# Refining a minibinder against a Paramuricea clavata protein

A phenylalanine, flanked by a tyrosine and a valine, sits in a strand near the end of our target, a Paramuricea clavata protein labelled only "---NA".

Target sequence: MATNGIPNSEKFTTICVKLSRNTPADKLKQLKFLLQDVTSEIDFHDEKLFLDLIAKLEAKEILNRDSPGRNEALLLCEMFDAISLHGLANEICSEFKVEKGNIYFVICTGYT

Starting 72-residue minibinder: SSSLIFFIITPKRPLSDEDRRKLREIIKTIRRIGRNSPKGSGLPSFLKSILIRLLKEKGIEVNEVEAEEVPQ

Predicted structure:
């Protein structure tokens, strides 16, 4: 029984597949829009699956799929809250039990 | 030349679902203020101080708040 859930690669892959199956196209579009604010160096264009977005975030070293930890789980929770899929966001945080005491979030500067 | 500001909140106790809902509203406010603030190296400290004030206002007790600029 996991008492202090640090996500491993198996749990992370499983939740990402679930998120991919449960993220409708309109919400995926919202994710792409938000992620363009997070990193202007990635062009989110033809991705049809949430898993494709994960791969691009990994390429920019925002996510580490080989050794996923609390930051990856919290980033996913933040992303899904931002697109108002709060049930999925709550499930991510509950599933991984990632640092009940610590909360992470990121903002992108949107000015110049 | 975009940048990310990474925030870490260390609450005194685990957040309930209600506290997490309040926190999401606080995060929206921080994002709005950040978008309307002048560019500068002092922006993380400025947003951190506002975040601390909003957390206190909403009754979310914290031990520590950190803000870290991550260029890239």
């Amino acid at each position: 029984m996991a008492t202090n859930g640090i996500p491993n690669s198996e749990k992370f892959t499983t939740i990402c597949v679930k998120l991919s199956r449960n993220t409708p196209a309109d919400k995926l579009k919202q994710l792409k829009f938000l992620l363009q604010d997070v990193t202007s160096e990635i062009d989110f264009h033809d991705e049809k699956l949430f898993l494709d977005l994960i791969a691009k975030l990994e390429a920019k070293e925002i996510l580490n799929r080989d050794s996923p930890g609390r930051n990856e789980a919290l980033l996913l929770c933040e992303m899904f809250d931002a697109i108002s899929l709060h049930g999925l966001a709550n499930e991510i945080c509950s599933e991984f039990k990632v640092e009940k005491g610590n909360i992470y979030f990121v903002i992108c500067t949107g000015y110049t | 030349s975009s940048s990310l500001i990474f925030f870490i909140i260390t609450p005194k106790r685990p957040l309930s679902d209600e506290d997490r809902r309040k926190l999401r509203e606080i995060i929206k406010t921080i994002r709005r203020i950040g978008r309307n603030s002048p560019k500068g190296s002092g922006l993380p400290s400025f947003l951190k101080s506002i975040l601390i004030r909003l957390l206190k206002e909403k009754g979310i007790e914290v031990n520590e708040v950190e803000a870290e600029e991550v260029p890239q």

Every structure here is computed rather than measured, as is every verdict on whether binding rises, falls or holds. Each candidate makes replacements in the binder and is compared with the working design, the best so far. We begin without a reliably placed binder.

## F6K, I9F and I30N

This candidate is predicted to bind worse than the start. It alters two residues in the binder's first strand and makes a hydrophobic position in its first helix polar. Neither version has a trustworthy pose, so contacts offer no explanation. We keep the start.

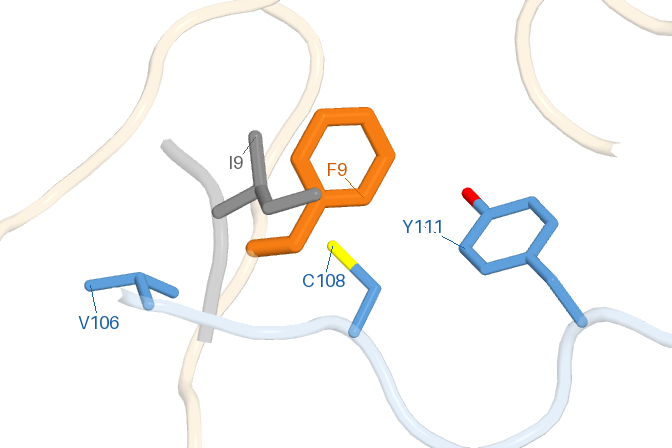
I9F near target V106, C108 and Y111, with the old binder overlaid on the new pose (old side chain gray, new orange, target blue). The close-ups each come from a single predicted structure, whose polar contacts are dashed; a bond that most other predictions lack is treated as absent in the text.

## S2P, S3R and K28S

Together, these replacements are a large predicted gain for binding. A definite pose emerges, with the binder's first strand paired along the target's. P2 rests against target E61, I62 and Y111. R3 makes backbone hydrogen bonds with target T109 and G110 and lies against T112, while S28, in the first helix, grazes target D37.

Proline may help by stiffening the strand's tip, but no replacement can take individual credit. This becomes the working design.

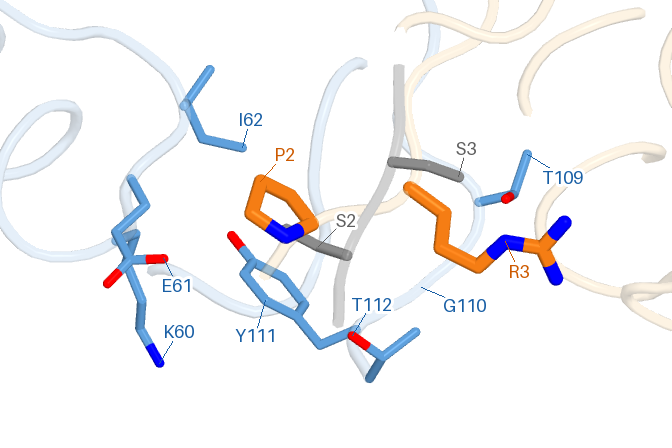
S3R and S2P beside target E61, I62 and T109 to T112, with the old binder overlaid on the new pose.

## P11S

The predicted affinity of this variant falls far behind the working design's. P11, ending the first strand, only brushes target G101, N102 and I103, yet with serine the binder has no reliable placement. Proline's constraint on the backbone may matter more than its contacts. P11 stays.

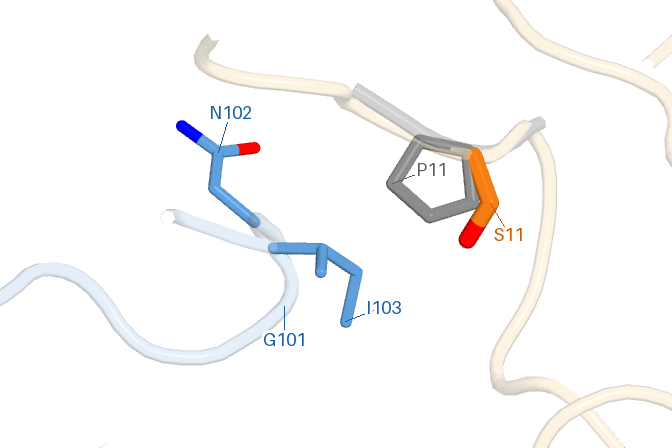
P11S near target G101, N102 and I103, overlaid on the earlier pose.

## S28D

Carrying S28D, the modelled complex appears much less stable. The light touch of serine on target D37 gives way to an uncertain pose. Two neighbouring carboxylates could repel, although charge may not be the whole story: the start, with lysine here and other differences, also lacked a pose. We retain S28.

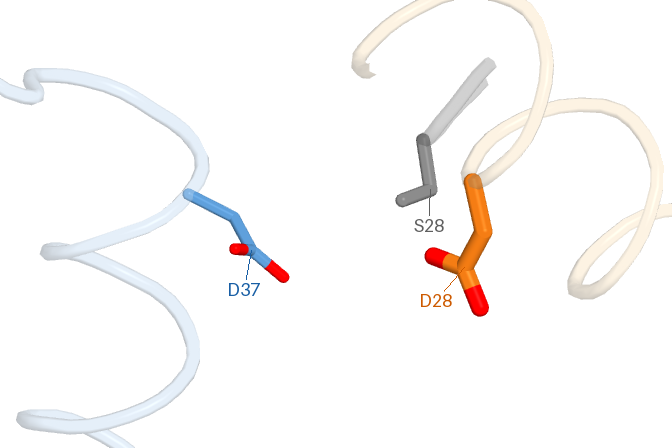
S28D beside target D37.

## F7L, R24A and R31L

Predicted binding weakens sharply with this trio. In the working design, F7 pairs its backbone with target F105 and packs against F105 and I107. In the first helix, R24 touches target A82, while R31 forms salt bridges with target D37 and E78, hydrogen-bonds to the V106 backbone and contacts V38 and I107.

The candidate has no dependable pose. Leucine cannot supply arginine's polar interactions, making R31L a plausible but unproven cause. We discard all three.

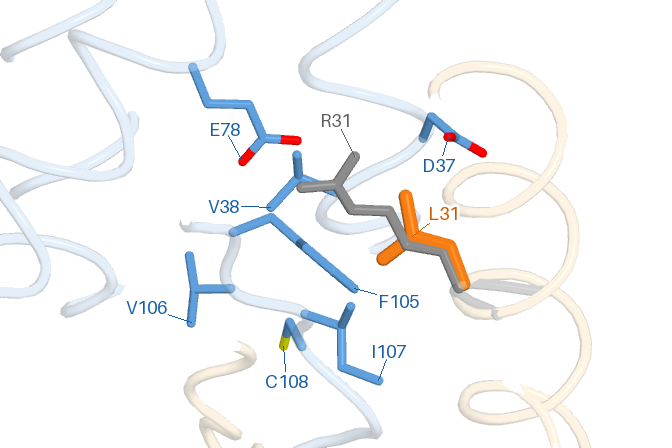
R31L among target D37, V38, E78 and F105 to C108, overlaid on the earlier pose.

## P11R, R35E and L51F

These replacements leave the binder's predicted hold far looser. R35, in the first helix, had a salt bridge and a hydrogen bond to target D37, and L51, in the second, packed against target F105. No clear pose survives. Charge reversal beside D37 looks unfavorable, but losing P11 has already proved disruptive alone. The working design stands.

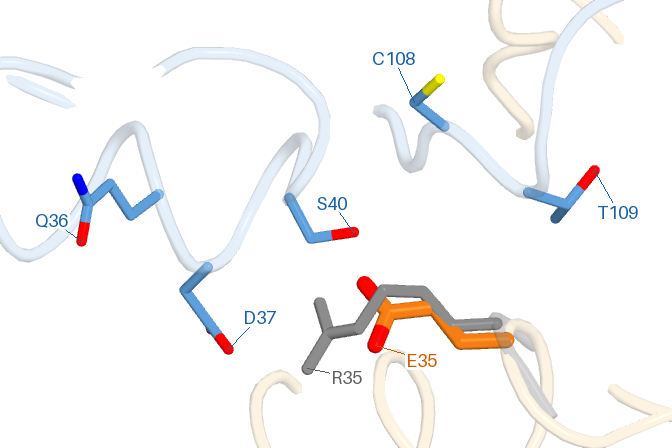
R35E near target Q36, D37 and S40, overlaid on the earlier pose.

## L15A, S28M and R31H

Against the working design, this candidate is predicted to bind worse. Shortening loop residue L15 leaves only a faint touch on target I103, and M28 finds no steady partner. H31 keeps contact with target I107 but loses both salt bridges and the hydrogen bond, probably because histidine is shorter and mostly uncharged. Binder P2 also loses target I62, and R35 its hydrogen bond to D37. Nothing carries forward.

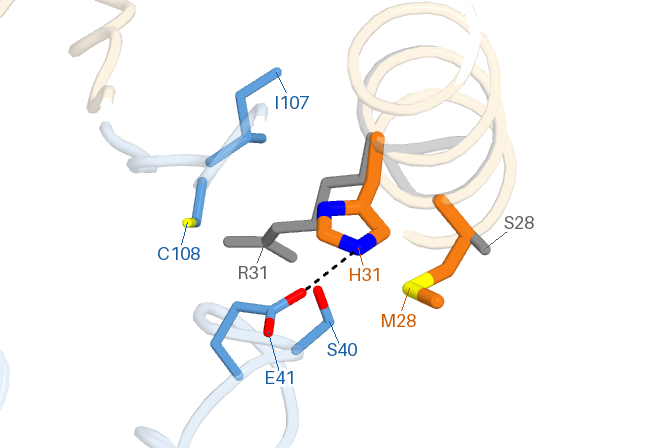
R31H and S28M with target S40, E41, I107 and C108, the old binder overlaid on the new pose.

## S1R

S1R comes out as a large gain in predicted binding. Both serine and arginine hydrogen-bond through the backbone to target T112, at the tip of the paired strands. Elsewhere, binder I30 gains packing against target F105, but the local contacts do not explain so large a change. R1 joins the working design.

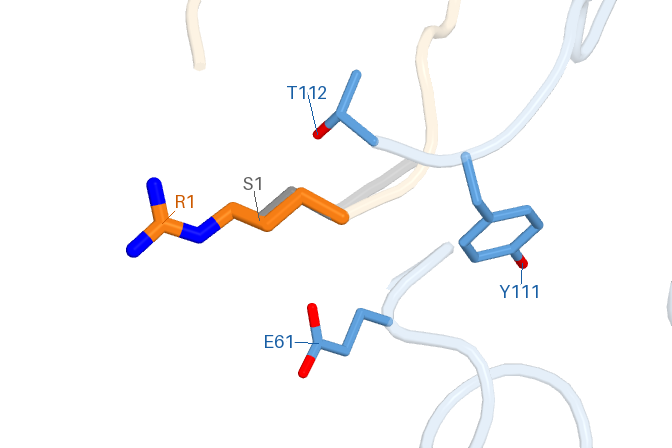
S1R beside target E61, Y111 and T112.

## F7P, R31L and K39H

This variant trails far behind in computed affinity. Its pose is unresolved, leaving no reliable counterpart to the strand pairing of F7, the salt bridges of R31, or the packing and hydrogen bond between loop residue K39 and target T109. Proline lacks an amide hydrogen, so it probably suits position 7 poorly, though its effect is not isolated. We keep the working design.

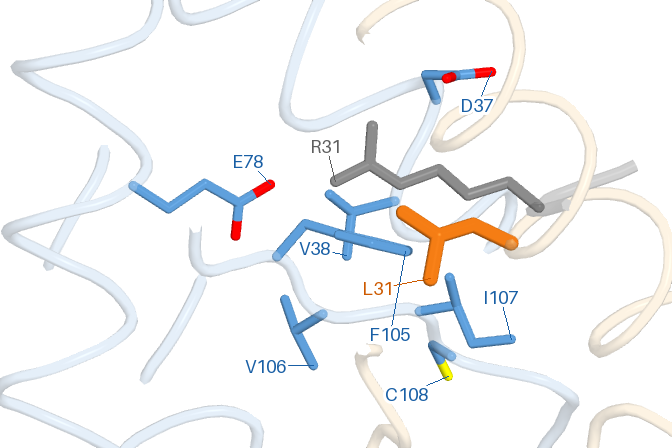
R31L near target D37, V38, E78 and V106, overlaid on the earlier pose.

## R35F and V70H

With this pair, the modelled complex looks far less stable. F35 makes no steady target contact where arginine had a salt bridge and hydrogen bond to D37. H70, in a loop, only skims target N71, against which valine packed.

Binder I5 gains target T109, but F6 loses target L74, I9 its packing on F105, and R20 its salt bridge to D81, suggesting a wider shift. Neither replacement is kept.

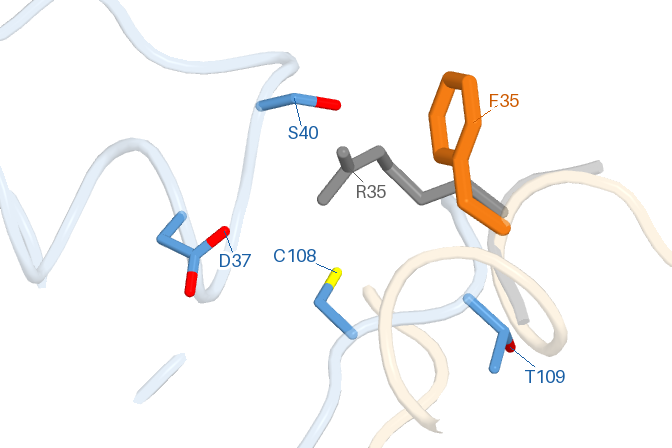
R35F near target D37, S40, C108 and T109.

## R1S and I8T

Predicted binding improves with this pair. Restored S1 keeps the backbone bonds to target T112, and T8, in the first strand, packs against target N102 and Y104 as isoleucine did.

This candidate differs from the design preceding S1R only by I8T, and outranks it too, which points to a benefit from threonine. It retains a strand-friendly branched shape and may suit these partly polar neighbours, although no new hydrogen bond shows this. Both replacements carry forward.

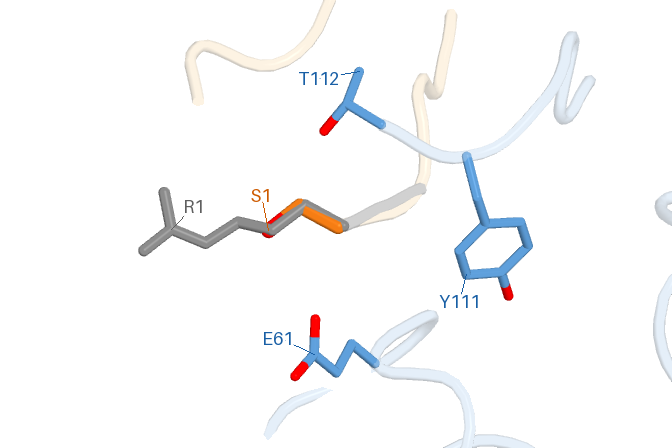
R1S beside target E61, Y111 and T112.

## F6T and F7I

These strand replacements loosen the predicted hold. T6 still touches target N71 and L74 but loses V106, while I7 preserves the pairing with F105 and the packing against F105 and I107. Binder I5 loses its packing on I107, although R3 gains a hydrogen bond to target T109 and V70 contacts N71. The smaller side chains may fill the interface less well, so both phenylalanines stay.

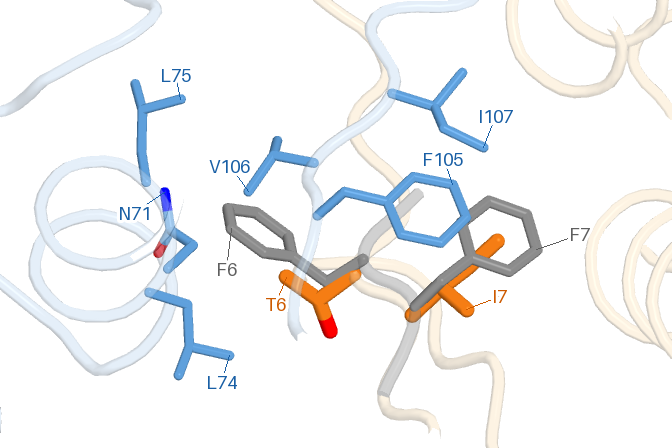
F6T and F7I among target N71, L74, L75 and F105 to I107.

## P2K, F7M and R35H

Compared with the working design, this candidate is predicted to bind far worse. It disturbs three places at once: P2 against target E61, I62 and Y111, F7 against F105 and I107, and the hydrogen bond from R35 to D37. With no credible pose remaining, we cannot apportion the loss, and we keep none of the three.

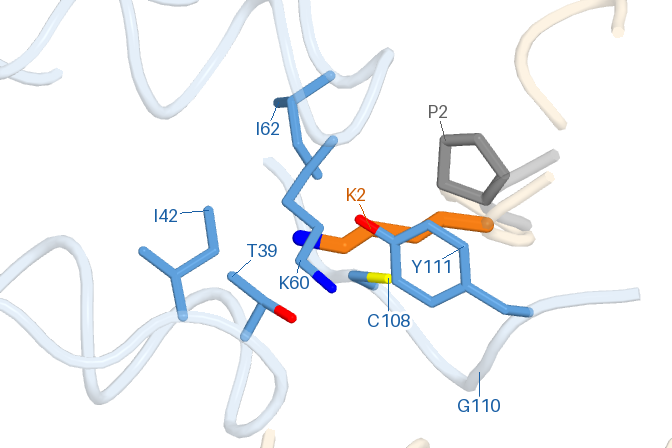
P2K near target K60, I62 and Y111, overlaid on the earlier pose.

## P11N and R31H

The computed result is a heavy loss for binding. The binder can no longer be placed reliably after giving up P11, near target G101 to I103, and R31, which bridges target D37 and E78. An earlier candidate with H31 kept a pose, whereas every replacement of P11 has come with its loss, so suspicion falls especially on P11N. Both are dropped.

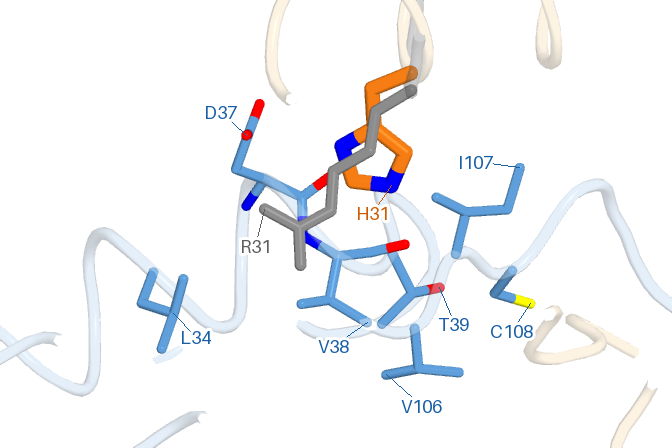
R31H near target L34, D37, V38 and I107, overlaid on the earlier pose.

## L4K, I27M and L43V

Here the predicted affinity lands well below the working design's. K4, in the first strand, keeps target V106 and C108 but loses I62, perhaps because a charge suits this hydrophobic patch poorly. M27, in the first helix, still packs on target F105, while the shorter V43, in the second, scarcely reaches T109.

Binder F6, R35 and K39 gain contacts with target Y104, Y111 and G110, respectively. However, S1 loses its backbone pairing with T112, and P2 leaves E61 and I62. The working design is unchanged.

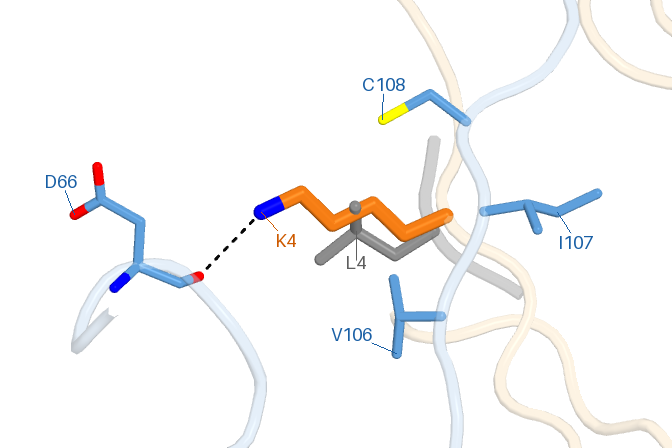
L4K near target D66 and V106 to C108, with the old binder overlaid on the new pose.

## L47F

Carrying L47F, the modelled complex appears markedly less stable. Leucine in the second helix hardly reaches target I107, whereas phenylalanine packs against I107 and T109. Binder I5, I9 and I30 also gain packing on the target strand.

Yet S1 again loses its pairing with target T112, and P2 leaves E61 and I62. The bulkier ring may shift the binder, buying central contacts at the expense of the strand's tip. L47 stays.

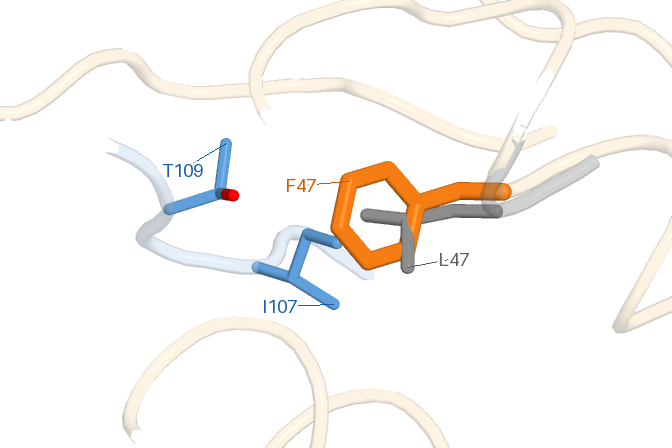
L47F against target I107 and T109, with the old binder overlaid on the new pose.

## The resulting design

The best design overall carries S2P, S3R, I8T and K28S. It has a confidently modelled interface and is predicted to bind far better than the start.

Final sequence: SPRLIFFTITPKRPLSDEDRRKLREIISTIRRIGRNSPKGSGLPSFLKSILIRLLKEKGIEVNEVEAEEVPQ

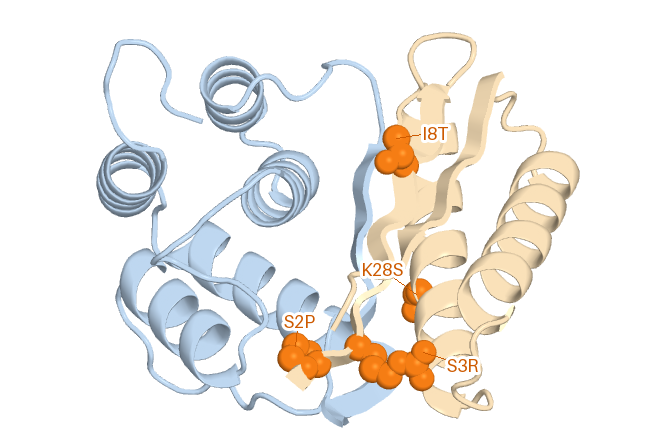
The final complex, with the target pale blue, the binder pale orange and side chains that differ from the start as orange spheres.

## What this target wants

The predictions favor a binder strand paired along target I103 to T112, through the backbones of binder positions 1, 3, 5, 7 and 9. At its tip, they favor P2 against target E61, I62 and Y111, followed by R3 and hydrophobic L4. Further along, they favor aromatic F6 and F7, threonine at 8, and proline at 11.

Target F105 is the hydrophobic centre, covered by binder F7, I9, I27, I30 and L51. Beside it, the models favor long, positive side chains: R31 for target D37 and E78, R35 for the D37 backbone, and K39 for T109. Much of this evidence comes from grouped replacements, so individual preferences remain tentative.

The clearest things to avoid are serine in place of P11, aspartate at 28 and phenylalanine at 47, each predicted to be very costly alone. Extra packing is not favored when it comes with loosening at the strand's tip.